Engineer: The target is MJ1325, an uncharacterized HTH-type transcriptional regulator from Methanocaldococcus jannaschii: MEKYEKAAEIFKAFGDPTRLMILKLLAENGSMCVCKIIDELKKPQPTISHHLNILKKAGIVKARKEGTWNFYYIVDDRVKEIIKLVDEL

The starting nanobody is: QLQLVESGGGLVQPGGSLRLSCEASGFISKNWDSYWYRQAPGKQRELVAFINYGGYTMYADSVKGRFTISRDNAKNTVYLQMNSLRPEDTAIYYCVTVDIFDPDDESYWGKGTPVTVSS

Predicted complex (target, then binder):
Amino acid sequence: MEKYEKAAEIFKAFGDPTRLMILKLLAENGSMCVCKIIDELKKPQPTISHHLNILKKAGIVKARKEGTWNFYYIVDDRVKEIIKLVDEL
Amino acid sequence: QLQLVESGGGLVQPGGSLRLSCEASGFISKNWDSYWYRQAPGKQRELVAFINYGGYTMYADSVKGRFTISRDNAKNTVYLQMNSLRPEDTAIYYCVTVDIFDPDDESYWGKGTPVTVSS
């Protein structure tokens, strides 16, 4: 039962068009700086930061800070598989 | 155990060019990111360039348009092409590699290769 509660939280984190677009970028390109995610999606920085935090809290992405650069990356290859299926819809 | 060896540093005149290489020996997964850092005497280490395993790149503002990072995954080698060099580019340049699926997020550092830009 707890397994399905955790899984439901993960799928809630997927359930947003912007977060799916972020995950698609990360699945295609690998680790990306927040600034490039903002540039690619052409959305306000607070919006992208909000969604990245949701993905991070759900354990779908990790953040890595190098100097002033903030990188995000997908931590589980199965997320990349889900994104491929989404593209087929 | 992974080892990184930088090469290609040296003395060059302002406006000149150098190509740094960073070769990894030992086991490395294909999901590795790489950075070039530099440290000038008496200064803090600063990030210069980044490349991820898929070829996506980023640069510090101070080197954009002059430096190009690239990688040859078949040789486990990362390069930094430095053009239009300036005296402020004088530093020890370090190659750093991170396996992004390592649960400990360990980074591996090379020994550094010195670059001096002077008349």

Where does it sit?

Analyst: Its CDR2 meets the target loop around Ser31, while CDR1, CDR3 and framework residues cover target strands bearing Arg64, Glu66, Trp69, Phe71 and Tyr73. Numbering is sequential along each chain. All structures and outcomes here are computed, not measured.

Engineer: Binder Val98 rests against target Arg64. What does Val98Trp do?

Analyst: It ranks about level, so valine stays. Tryptophan also reaches target Tyr73, without evident benefit.

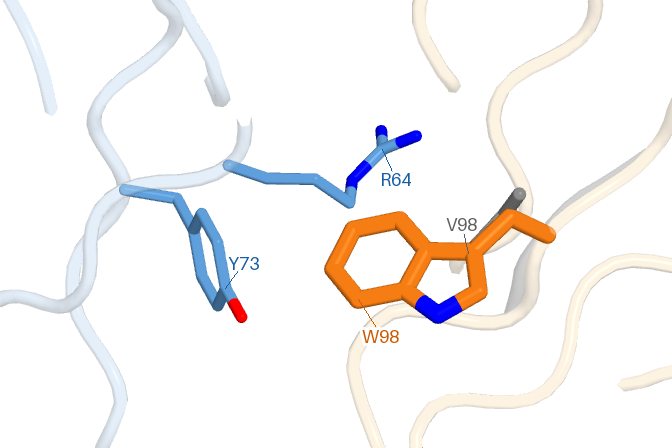
Val98Trp beside target Arg64 and Tyr73, with the old side chain gray, the new orange and target residues blue. Here and below, any dashes link polar atoms that lie close in one sampled model; only those that persist from model to model count as bonds in the text.

Engineer: And Val98Tyr with Gly54Leu, where glycine has no lasting contact?

Analyst: The pair ranks better and becomes the baseline. Leucine meets target Asn29, while tyrosine keeps target Arg64 and hydrogen-bonds to Tyr73. Either addition could explain the gain.

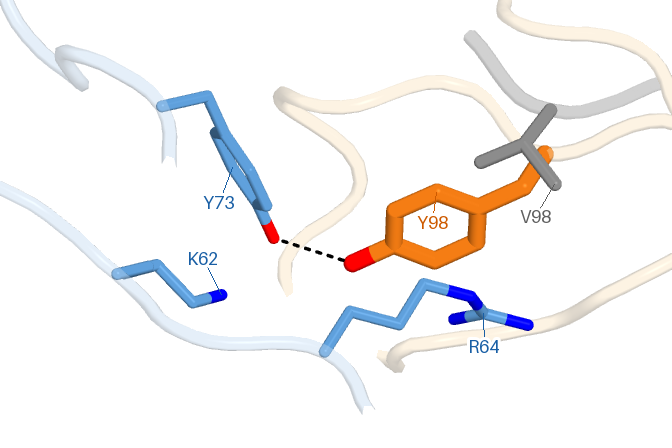
Val98Tyr with target Lys62, Arg64 and Tyr73.

Engineer: What about Asn52Ser, Met58Ala, Phe101Tyr and Pro103Glu?

Analyst: Asparagine bonds to the target backbone at Asn29 and Ser31, methionine spans target Cys33, Cys35, Lys36 and Trp69, phenylalanine touches target Val75, and proline has no stable partner. The variant is more likely to bind, by the model, and all four mutations carry forward. Serine keeps the Asn29 bond, alanine retains only Trp69, tyrosine bonds to target Asp77, and glutamate stays free. Smaller residues may seat CDR2 better, though no mutation is isolated.

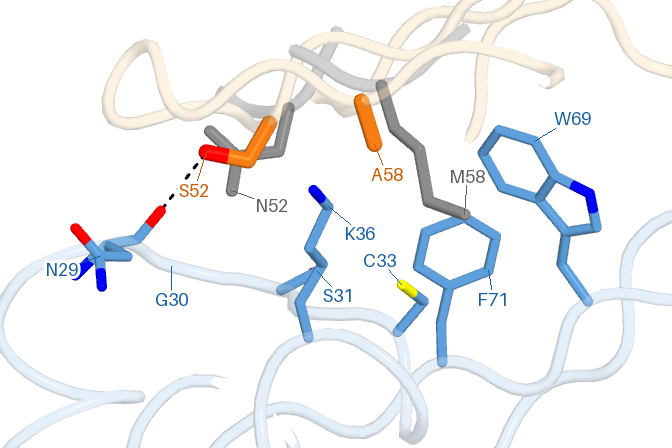
Asn52Ser and Met58Ala near target Asn29, Ser31 and Trp69.

Engineer: How do Asp33Thr, Tyr56Ser, Tyr101Lys and Asp105Lys fare?

Analyst: Binder Asp33 bonds to target Ser31, Tyr56 covers target Asn29, Met32 and Lys36, Tyr101 bonds to target Asp77, and Asp105 pairs with target Lys62. This ranks far worse. Threonine loses contact, serine keeps only Asn29, and the lysines reach target Asp77 and Tyr73. Removing two acids near a basic target patch may be the cost.

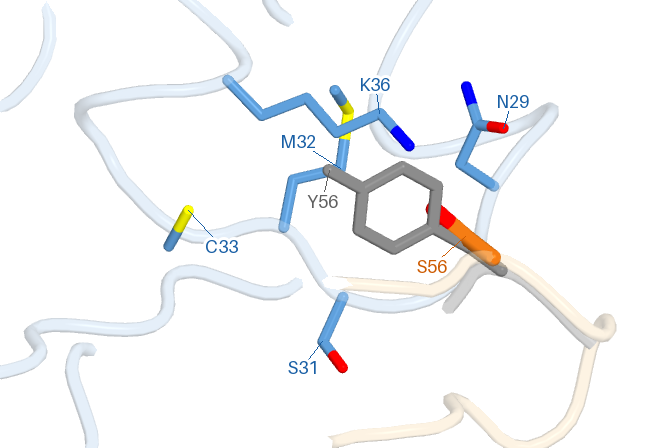
Tyr56Ser with target Asn29, Met32 and Lys36.

Engineer: And Tyr35Lys, Ala58Ile, Tyr98Trp and Ser107Tyr?

Analyst: Binder Tyr35 touches target Glu66 and Phe71, Ala58 target Trp69, Tyr98 target Arg64 and Tyr73, and Ser107 target Arg64. Predicted binding becomes far less likely. Lysine pairs with Glu66 but leaves Phe71, isoleucine adds target Cys33 and Phe71, tryptophan loses Tyr73, and the new tyrosine only grazes the surface. Losing the binder's ring at 35 may outweigh the new salt bridge.

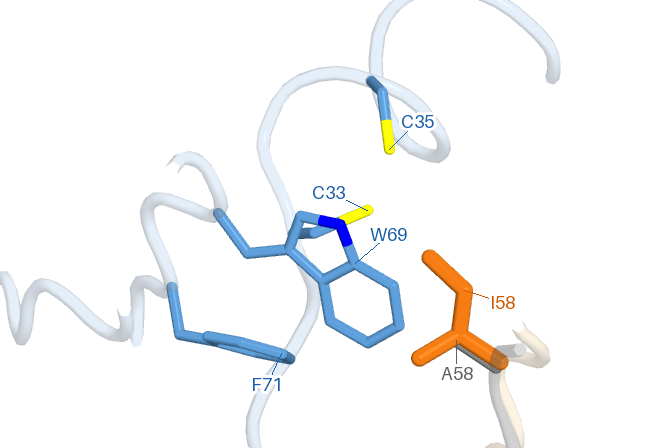
Ala58Ile among target Cys33, Trp69 and Phe71.

Engineer: Suppose Tyr56Ser comes with Glu106Arg and Ser107Lys?

Analyst: Tyrosine again covers target Asn29, Met32 and Lys36, glutamate is unengaged, and serine bonds to target Arg64. This ranks better and becomes the baseline. Binder Lys107 forms a salt bridge with target Glu66, and binder Asp33 with target Arg64. The new serine touches Asn29, while the arginine stays free. Better charge pairing is a plausible reason.

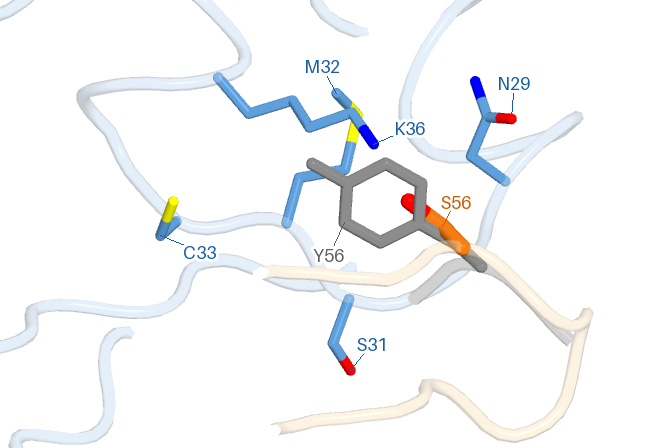
Tyr56Ser near target Asn29, Ser31 and Lys36.

Engineer: What happens with Phe50Gln, Ser56Trp and Tyr101Gln?

Analyst: Phenylalanine lies against target Ser31 and Phe71, serine against target Asn29, and tyrosine against target Val75 and Asp77. The variant ranks far worse. Tryptophan adds target Met32 and Lys36, but the glutamines give up Ser31, Val75 and the Asp77 bond, suggesting that one or both original rings matter.

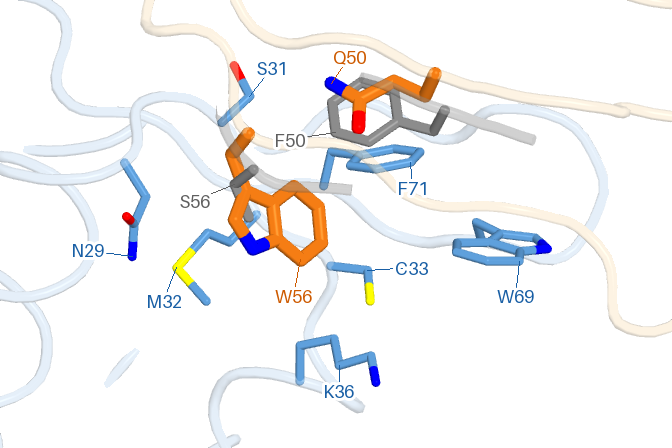
Ser56Trp and Phe50Gln with target Met32, Lys36 and Phe71.

Engineer: Binder Leu54 touches target Asn29 and Gly30. What about Leu54Ala alone?

Analyst: It ranks slightly worse. Alanine reaches only Asn29, so leucine's broader cover of this turn probably helps a little.

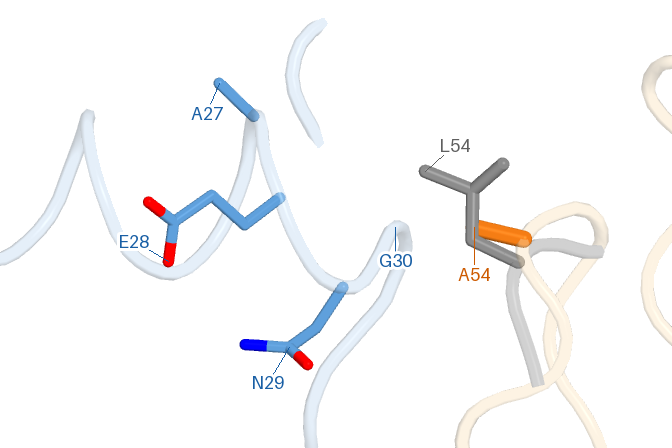
Leu54Ala beside target Asn29 and Gly30.

Engineer: And Asn31Tyr, Gly55Asp, Ser56Tyr and Tyr98Val?

Analyst: The first two positions lack regular partners, serine touches target Asn29, and tyrosine now touches only target Arg64. Binding is slightly less likely, by the model. Binder Tyr31 bonds to target Asp77, Tyr56 regains target Met32 and Lys36, valine keeps Arg64, and aspartate stays free. However, target Lys36 loses its bond to the binder's Thr57 backbone and sits near binder Lys64, which may repel it.

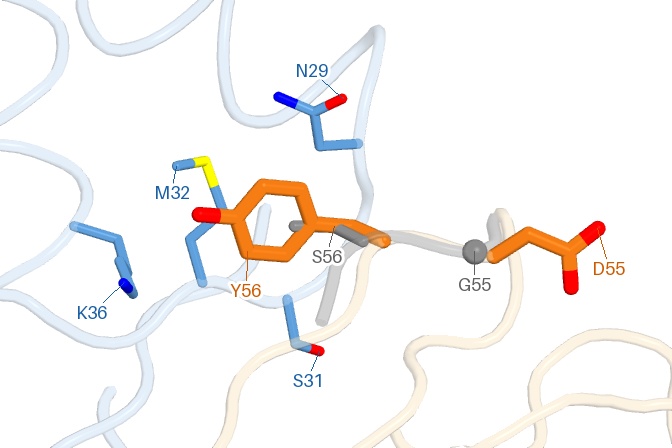
Ser56Tyr and Gly55Asp near target Asn29, Met32 and Lys36.

Engineer: Binder Thr57 makes that backbone bond, and Phe50 meets target Ser31 and Phe71. What of Phe50Ser with Thr57Asp?

Analyst: They rank worse. Aspartate adds a salt bridge to target Lys36, but serine keeps only Phe71, and other binder residues lose packing against target Trp69, Tyr73 and Val75. The missing ring is again a suspect.

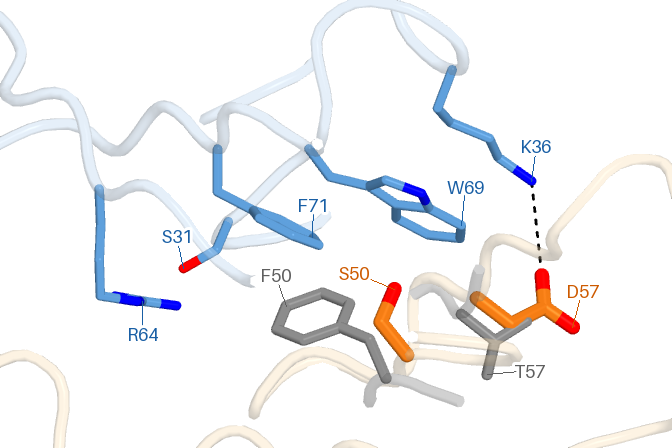
Phe50Ser and Thr57Asp with target Ser31, Lys36 and Phe71.

Engineer: How about Ser52Gln, Leu54Tyr, Ser56Leu and Tyr59Met?

Analyst: The first three old residues gather around target Asn29, while the fourth brushes target Trp69. The variant ranks far worse. It has no reliable predicted placement, so contacts cannot explain this, though larger side chains might crowd the turn.

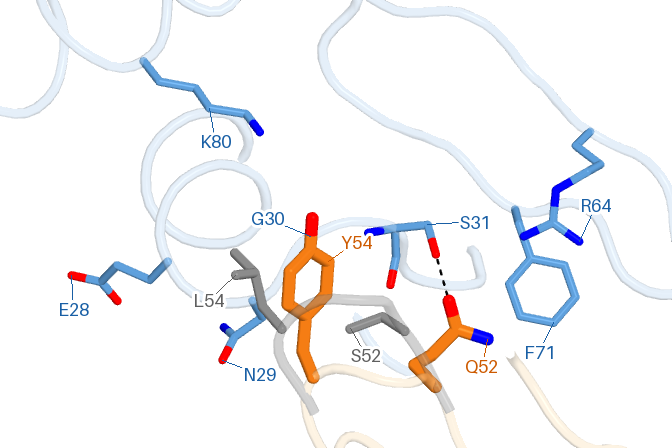
Ser52Gln and Leu54Tyr with target Asn29, Gly30 and Ser31.

Engineer: And Ser56Asn, Tyr98Gln and Lys107Gly, whose old residues meet target Asn29, Arg64 and Glu66 respectively?

Analyst: The model makes binding less likely. Asparagine adds bonds to target Ser31 and Lys36, and glutamine keeps Arg64, but glycine forfeits the Glu66 salt bridge, which may matter more.

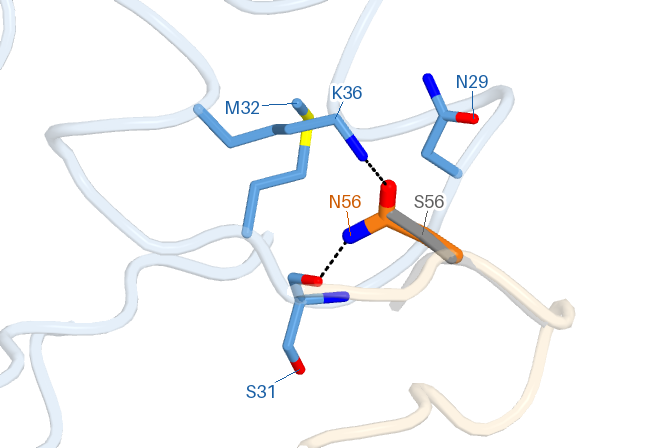
Ser56Asn beside target Asn29, Ser31 and Lys36.

Engineer: What about Asn31Tyr, Gly55Asp, Tyr98Val and Arg106Glu? Only binder Tyr98 has a consistent partner, target Arg64.

Analyst: The ranking is essentially unchanged, so the baseline stands. Valine keeps Arg64, the new tyrosine skims target Asp77, and both new acids stay free. Target Arg64 trades binder Asp33 for Asp105, perhaps an even exchange.

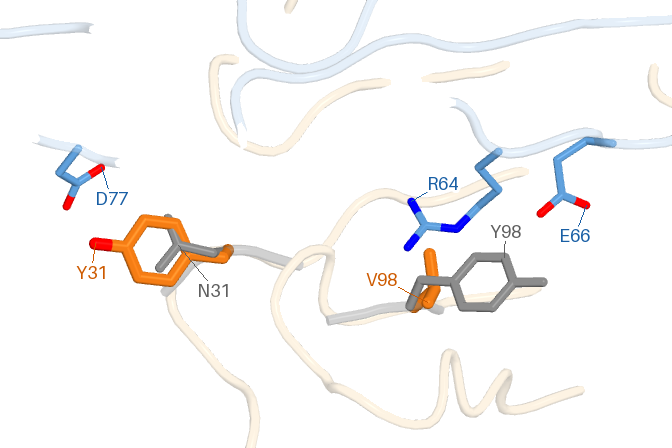
Tyr98Val and Asn31Tyr with target Arg64 and Asp77.

Engineer: And Tyr98Val alone, at that same contact?

Analyst: It ranks slightly better and is kept. Valine still touches target Arg64, so the ring seems dispensable here, although contacts don't explain the small gain.

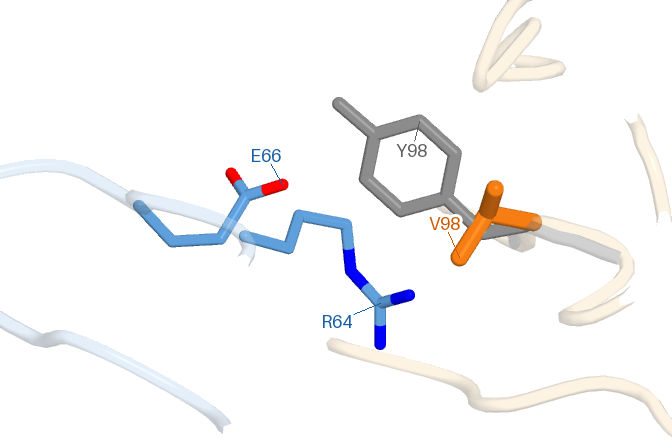
Tyr98Val near target Arg64 and Glu66.

Engineer: Which design leads overall?

Analyst: That variant: QLQLVESGGGLVQPGGSLRLSCEASGFISKNWDSYWYRQAPGKQRELVAFISYLGSTAYADSVKGRFTISRDNAKNTVYLQMNSLRPEDTAIYYCVTVDIYDEDDRKYWGKGTPVTVSS

It carries Asn52Ser, Gly54Leu, Tyr56Ser, Met58Ala, Phe101Tyr, Pro103Glu, Glu106Arg and Ser107Lys. It ranks far better than the start, with moderate confidence in its predicted interface.

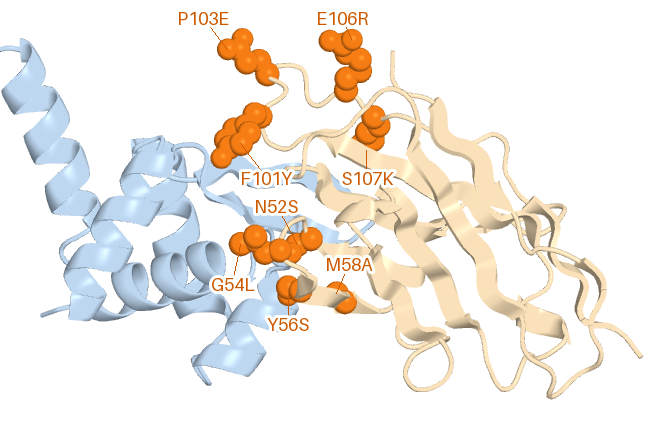
The final complex, with the target pale blue, the binder pale orange and changed side chains as orange spheres.

Engineer: What does this target want from a binder?

Analyst: The predictions favor aromatic binder residues at 35 and 50 against target Phe71, and tyrosine at 101 bonding to target Asp77. They also favor matched charges, with binder Asp33 facing target Arg64 and binder Lys107 facing target Glu66. In CDR2, they prefer small residues at 52, 56 and 58, with leucine at 54. Valine suffices at binder position 98.

Only 54 and 98 are varied alone, so the rest is inferred from combinations. The predictions argue against replacing those rings with polar side chains, removing the paired charges, or enlarging several residues around target Asn29 at once.